# Substitutions in a nanobody directed at a DUF222 domain-containing protein

The target is a DUF222 domain-containing protein from Mycobacteriales, possibly just one domain of it: MTLIMNKQLAWELADQLGADMSDEERTAVFVTLGSGDHTAAIHRLINIATKCRHSLPIGTAKRFHAWAHAHHLQDRYAQILARIEAACITEAGLMHEARDGVRATDL

The starting binder is a nanobody (VHH) of 113 residues: EVQLVESGGGVVQPGGSLRLSCVASRITVSISAMAWYRQTPGNQRDWLATISRSGYIGYADSVKGRFTVSRDNAKNTVYLQMNSLRPEDTALYYCRDPMNDYWGQGTLVTVSS

Numbering is sequential along each chain and follows no antibody scheme.

The site is helical. The target's Trp11, Phe30 and Val31 offer hydrophobic surface, its Lys7, Asp15, Asp23 and Arg26 supply charges, and its Gly18 and Gly34 leave backbone accessible.

In the starting model, the binder's Ala33 in CDR1 and Pro98 and Met99 in CDR3 lie against target Trp11. CDR2 covers target Asp15, Gly18, Ala19 and Phe30, while framework Trp47 rests on target Thr27, Phe30 and Val31. The binder's Arg96 hydrogen-bonds to the backbone of target Gly34.

All structures and binding effects here are computed estimates that experiments would have to confirm. Each candidate is built on the best design so far, the parent, and compared with it.

## Pro98→His

Of the parent and the Pro98→His candidate, the candidate is predicted to be the better binder. Like proline, histidine at this CDR3 position lies against target Trp11, but it adds a backbone hydrogen bond with target Lys7. The binder's Asp101 gains a salt bridge to the same lysine, while its Ser52 eases off target Phe30.

The gain could come from the new polar contacts, or simply from freeing the loop of proline's constrained backbone. His98 is carried forward.

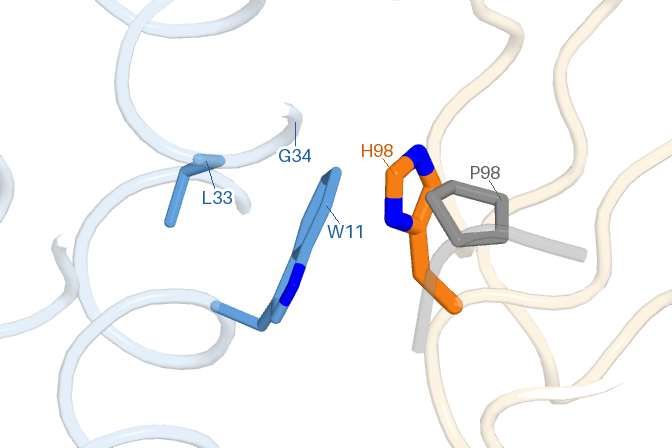
Pro98→His beside target Trp11, Leu33 and Gly34, with the old side chain in gray, the new one in orange and the target's residues in blue. Here and below, any dashes link polar atoms that lie close in one sampled model; the text counts only contacts that most of the models share.

## His98→Val

In a word, the prediction for His98→Val is neutral. Valine still meets target Trp11, but the backbone hydrogen bond with target Lys7 goes, as does the binder's Asp101 salt bridge. In CDR2, Ser52 returns to target Phe30 and Thr50 leaves target Trp11.

Since both links to the lysine can go without evident cost, I suspect the earlier gain owes more to removing proline than to histidine itself. The parent keeps His98.

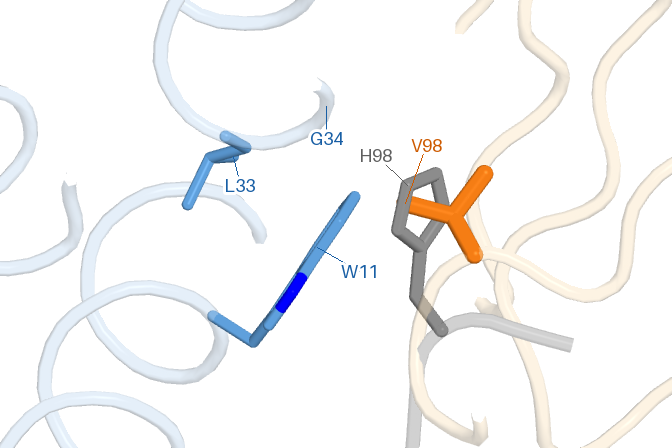
His98→Val, with target Trp11, Leu33 and Gly34.

## Val29→Ile + Ile31→Thr + Ser52→Thr + Tyr56→Phe

The computed effect on affinity of Val29→Ile + Ile31→Thr + Ser52→Thr + Tyr56→Phe is beneficial. Neither CDR1 position, 29 or 31, has a lasting contact before or after, and in CDR2 Phe56 covers target Gly18 and Ala19 as tyrosine does.

Where the parent's Ser52 only grazes target Asp15 and Phe30, Thr52 packs against both and hydrogen-bonds to the aspartate. Binder Ser54 exchanges packing for hydrogen bonds with that aspartate, and framework Lys64 gains a salt bridge to target Asp23.

Threonine, with a hydroxyl and a methyl, suits a spot between a carboxylate and a ring, though its share of the gain cannot be isolated. All four substitutions are carried forward.

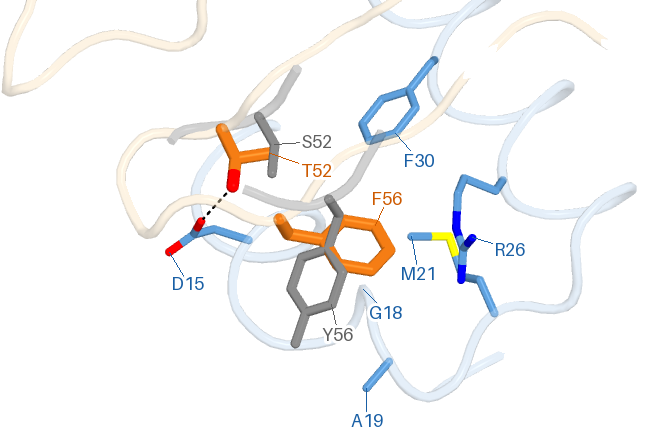
Tyr56→Phe and Ser52→Thr, with target residues including Asp15, Gly18, Ala19 and Phe30.

## Ala33→Asn + Ser54→Arg + Gly58→Asn + Asp101→Ser

Ala33→Asn + Ser54→Arg + Gly58→Asn + Asp101→Ser goes down as a large predicted regression from the parent. No reliable binding arrangement emerges, so only the old contacts can be read. Ala33 sits on target Trp11, Ser54 bonds to target Asp15, Gly58 skims target Arg26 and Phe30, and Asp101 pairs with target Lys7. With all three loops altered, no single substitution can be blamed, and none is kept.

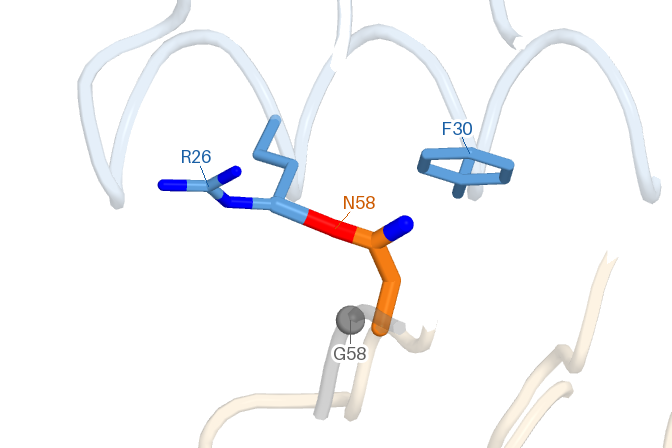
Gly58→Asn, with target Arg26 and Phe30.

## Thr50→Ile

Adding Thr50→Ile is expected to make binding far weaker. In the parent, this CDR2 threonine touches both target Trp11 and Phe30; with isoleucine, the nanobody cannot be placed with confidence.

A more hydrophobic residue looks attractive beside two aromatic rings, but isoleucine is also larger and lacks the hydroxyl. My inference is that the position needs threonine's size, its polarity or both. Thr50 stays.

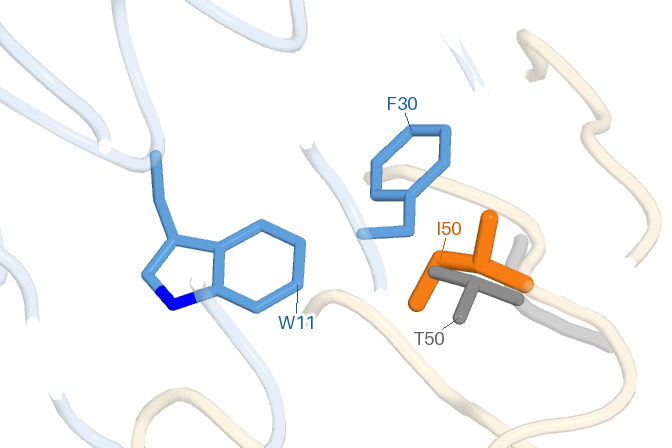
Thr50→Ile, with target Trp11 and Phe30.

## Thr28→Ser

With Thr28→Ser, the binder is predicted to grip the target about as tightly as the parent does. Neither residue makes a persistent contact from this CDR1 position, so the missing methyl probably matters little to the interface. The substitution is not kept.

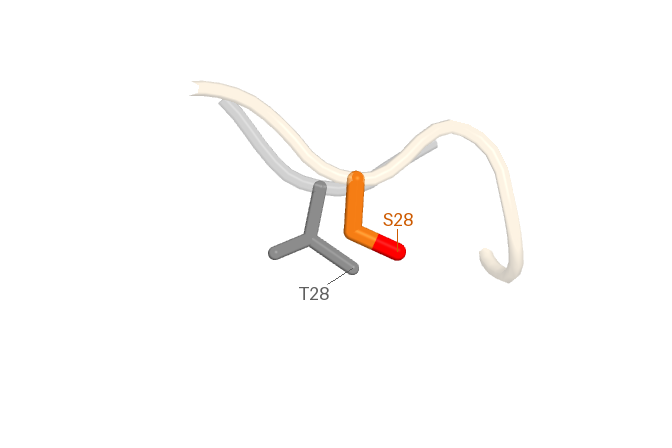
Thr28→Ser, with no target residue near enough to draw.

## Phe56→Val

Between the parent and the Phe56→Val candidate, the better modelled binder is the candidate. Phenylalanine lies over target Gly18 and Ala19. Valine keeps the glycine, gives up the alanine and picks up target Asp15 and Phe30. Binder Thr52 also now reaches target Trp11.

The short, branched side chain seems to let CDR2 settle more snugly against the helical surface than a ring allows. Val56 is carried forward.

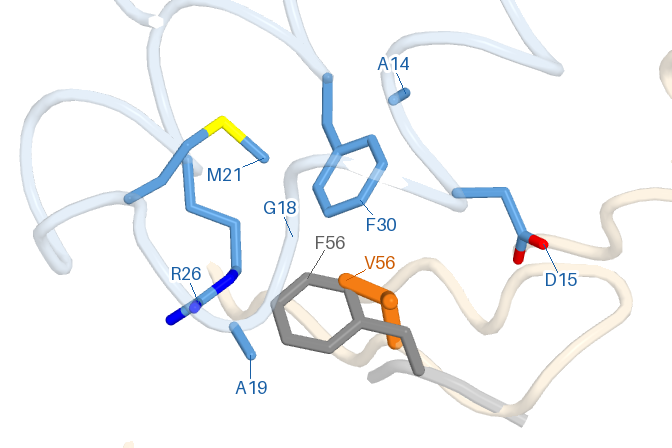
Phe56→Val, with target residues including Asp15, Gly18, Ala19 and Phe30.

## Asp101→Tyr

I would sum up the prediction for Asp101→Tyr as much worse. The CDR3 salt bridge to target Lys7 becomes simple packing. Binder His98 loses its backbone hydrogen bond with that lysine and now touches target Gly34, while binder Arg96 loses its bond to the glycine's backbone.

Lost charge pairing is probably not the whole explanation, because His98→Val sheds the same salt bridge harmlessly. The bulky ring may disturb CDR3 more widely, Arg96 included. Asp101 stays.

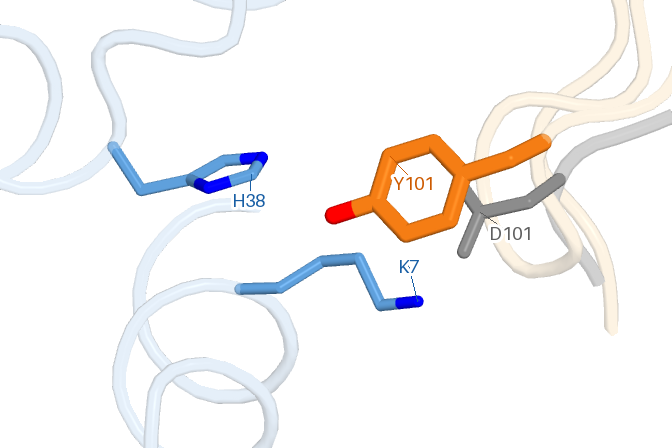
Asp101→Tyr, with target Lys7 and His38.

## Gly55→Ala

No effect on affinity is expected from Gly55→Ala. Either residue only brushes target Asp15, so this part of CDR2 apparently has room for a methyl but nothing to gain from it. The parent is unchanged.

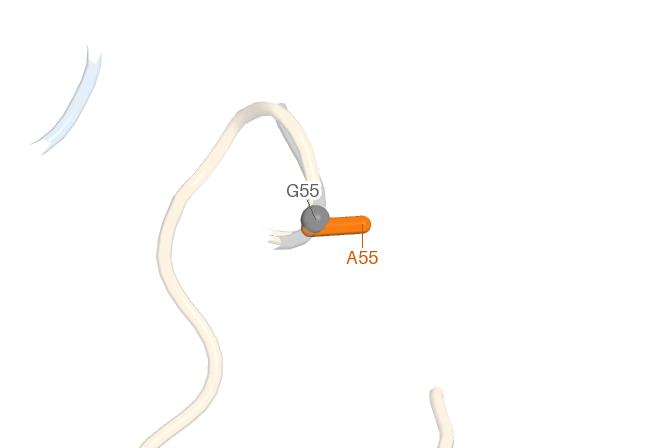
Gly55→Ala, with no target residue within drawing distance.

## Thr50→Phe + Arg53→Lys + Ser54→Asn + Gly58→Phe

Thr50→Phe + Arg53→Lys + Ser54→Asn + Gly58→Phe is computed to be a long step back from the parent. Phe50 keeps target Trp11 and Phe30 and adds target Gly34, and Phe58 presses on target Arg26, Thr27 and Phe30. Lys53 stays marginal, and Asn54 retains the hydrogen bonds to target Asp15.

However, binder Trp47 comes away from target Thr27 and Phe30, and binder Tyr59 loses its backbone hydrogen bond with that threonine. The new rings may win their contacts by displacing more valuable ones. The set is dropped.

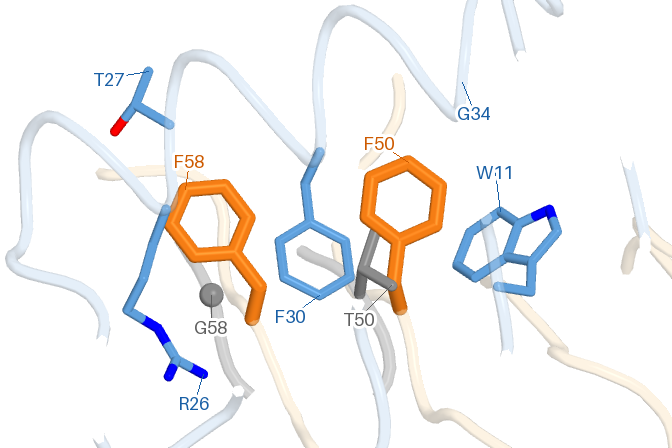
Thr50→Phe and Gly58→Phe, with target Trp11, Arg26, Thr27, Phe30 and Gly34.

## Gly58→Arg

Introducing Gly58→Arg is predicted to weaken binding greatly, and the modelled complex is too uncertain to give contacts. The parent's glycine lies just against target Arg26 and Phe30, where a long side chain may not fit. Repulsion from the target arginine could add to the cost. Gly58 stays.

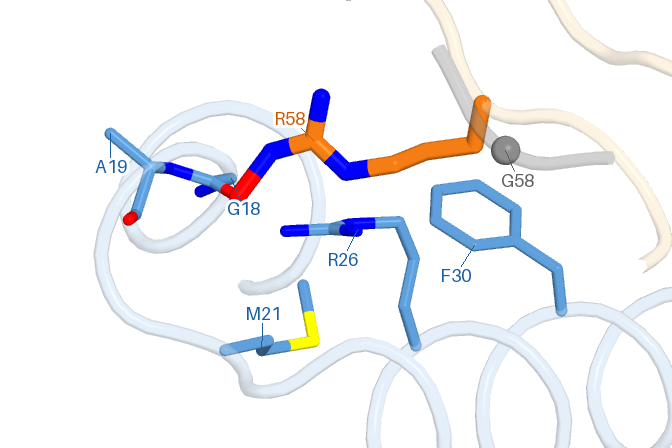
Gly58→Arg, with target residues including Met21, Arg26 and Phe30.

## Thr50→Ser + Arg53→Lys + Ser54→Glu + Gly58→Ser

Once Thr50→Ser + Arg53→Lys + Ser54→Glu + Gly58→Ser is made, the predicted grip is far looser than the parent's. There is no trustworthy pose to inspect.

Ser50 removes a methyl beside target Trp11 and Phe30, Glu54 brings negative charge toward target Asp15, and Ser58 adds a side chain where there is none in the parent. Any of these could contribute, and the parent stands.

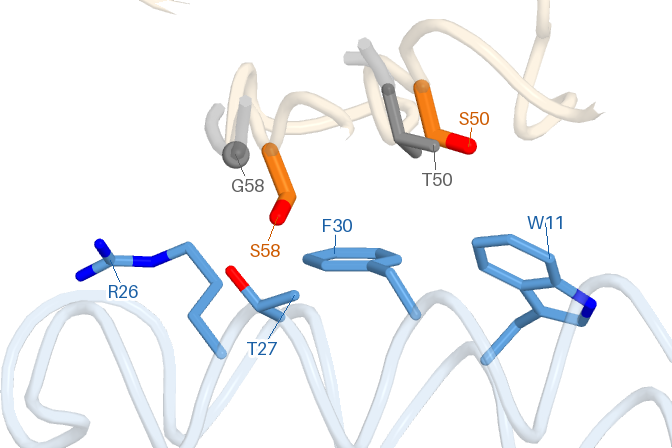
Thr50→Ser and Gly58→Ser, with target Trp11, Arg26, Thr27 and Phe30.

## Thr50→Ser + Arg53→Lys + Ser54→Asn + Asp101→Tyr

Set against Thr50→Ser + Arg53→Lys + Ser54→Asn + Asp101→Tyr, the parent is by far the better predicted binder. Ser50 keeps target Phe30 but loses target Trp11, Asn54 touches target Asp15 without hydrogen bonding, and Lys53 remains peripheral. Tyr101 again replaces the salt bridge with packing.

Binder Arg96 lets go of target Gly34, and binder Trp47 of target Thr27. New hydrogen bonds to those two target residues, from the binder's Tyr37 and Lys64 respectively, evidently do not compensate. Asp101→Tyr is very costly alone and may suffice to explain this result. Nothing is carried forward.

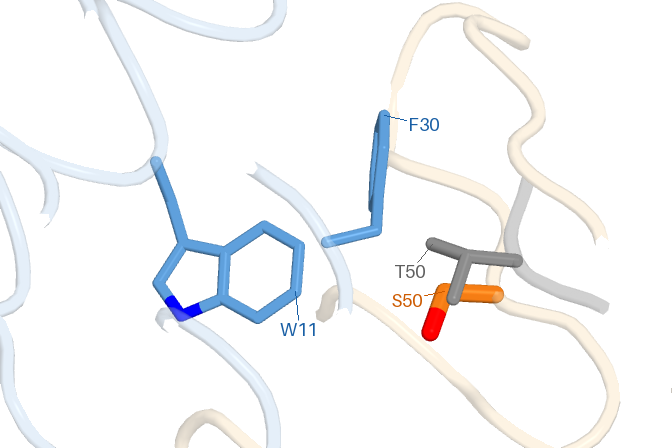
Thr50→Ser, with target Trp11 and Phe30.

## Arg53→Tyr + Ser54→Met + Arg96→Lys + Asp101→Asn

My one-word summary of the prediction for Arg53→Tyr + Ser54→Met + Arg96→Lys + Asp101→Asn is worse. Tyr53, like arginine, hardly reaches target Asp15, while Met54 keeps the backbone hydrogen bond to it and swaps the other bond for packing.

In CDR3, Lys96 fails to reproduce arginine's bond to target Gly34, although His98 now touches that glycine. The uncharged Asn101 scarcely meets target Lys7. These two losses are plausible causes, but the candidate does not separate them from the rest. The parent is retained.

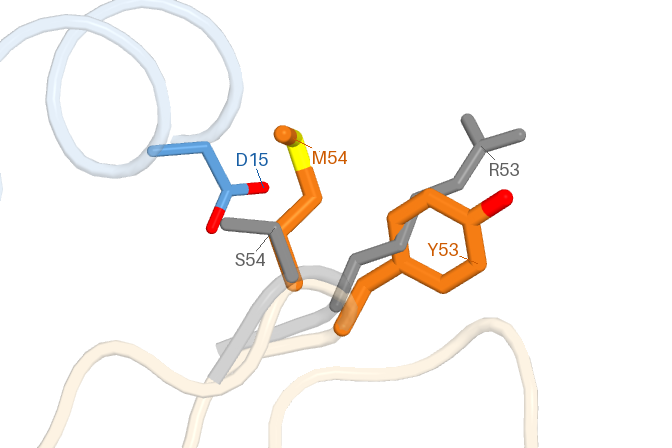
Ser54→Met and Arg53→Tyr, with target Asp15.

## Ala33→Val + Thr52→Val + Arg53→Leu + Arg96→Leu

The modelled effect on affinity of Ala33→Val + Thr52→Val + Arg53→Leu + Arg96→Leu is strongly detrimental. Val33 still meets target Trp11, and Leu53 stays at the margin. Val52 preserves threonine's packing but has no hydroxyl to offer target Asp15, and Leu96 loses the bond to target Gly34.

Binder Val56 also slips off target Asp15 and Phe30, and binder Trp47 off target Thr27. Together, these hydrophobic replacements appear to remove directional bonds and unsettle the packing around them. None is kept.

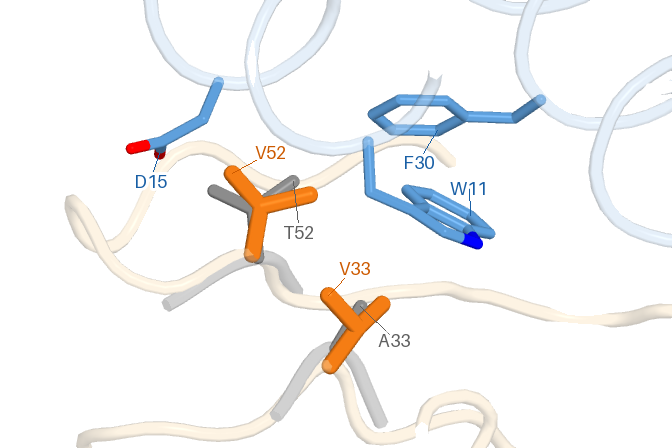
Thr52→Val and Ala33→Val, with target Trp11, Asp15 and Phe30.

## Ser54→Met

Ser54→Met alone registers as no predicted change from the parent. The backbone hydrogen bond with target Asp15 survives, and packing replaces the bond made by serine's hydroxyl. That hydroxyl therefore looks dispensable, and Met54 by itself is unlikely to explain the earlier loss in combination. Ser54 stays.

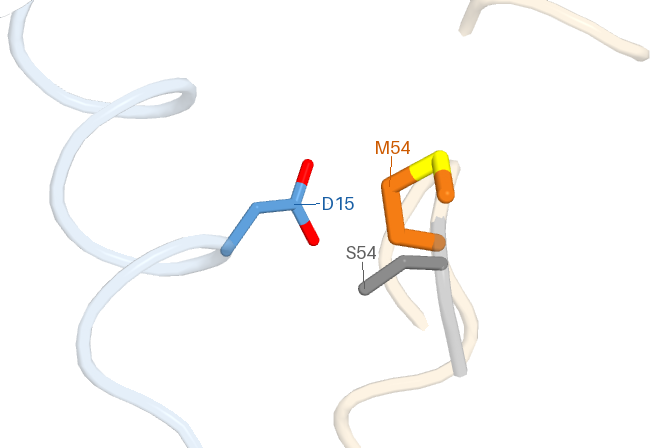
Ser54→Met, with target Asp15.

## Ile57→Phe

Adding Ile57→Phe is expected to leave binding much the same. Isoleucine at this CDR2 position makes only glancing contact with target Arg26 and Phe30, whereas Phe57 gains a backbone hydrogen bond with the arginine. The contacts do not explain why that brings no benefit. The parent keeps Ile57.

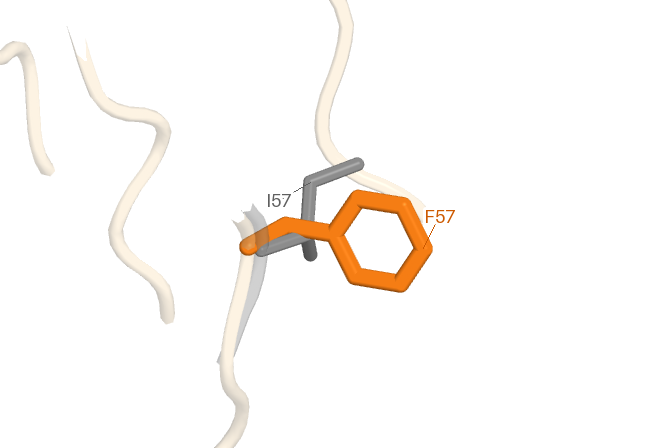
Ile57→Phe, with no target residue close enough to appear.

## The final design

The best design is the Phe56→Val candidate, which differs from the start by Val29→Ile + Ile31→Thr + Ser52→Thr + Tyr56→Val + Pro98→His. It is predicted to bind far better than the starting nanobody, and its interface is modelled with confidence.

Its sequence is: EVQLVESGGGVVQPGGSLRLSCVASRITISTSAMAWYRQTPGNQRDWLATITRSGVIGYADSVKGRFTVSRDNAKNTVYLQMNSLRPEDTALYYCRDHMNDYWGQGTLVTVSS

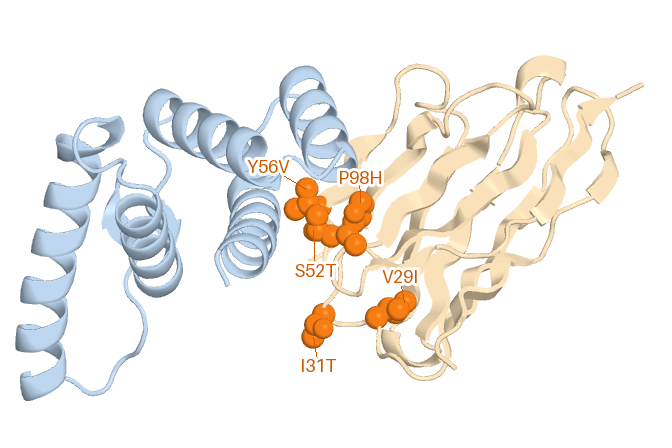
The whole final complex, with the target in pale blue, the binder in pale orange and the side chains that differ from the start as orange spheres.

## What this target wants from a binder

The predictions favor close packing around target Trp11 and Phe30. The binder's Ala33, His98 and Met99 meet the tryptophan, its Trp47 and Val56 meet the phenylalanine, and its Thr50 and Thr52 touch both. Compact valine is preferred to phenylalanine at binder position 56, and at 98 histidine improves on proline, with valine doing about as well.

Around this core, the favored design has polar links from Thr52 and Ser54 to target Asp15, Tyr59 to target Thr27, Lys64 to target Asp23, Arg96 to target Gly34, and Asp101 to target Lys7. I would keep threonine at 52, arginine at 96 and aspartate at 101, although the evidence for the first two comes from combined substitutions.

The predictions argue against isoleucine at binder position 50, arginine at 58 and tyrosine at 101, each of which is very costly alone. Every candidate that replaces Thr50 or Gly58 fares much worse, even when it adds contacts. By contrast, the single substitutions at 28, 54, 55 and 57 are tolerated, with no predicted gain.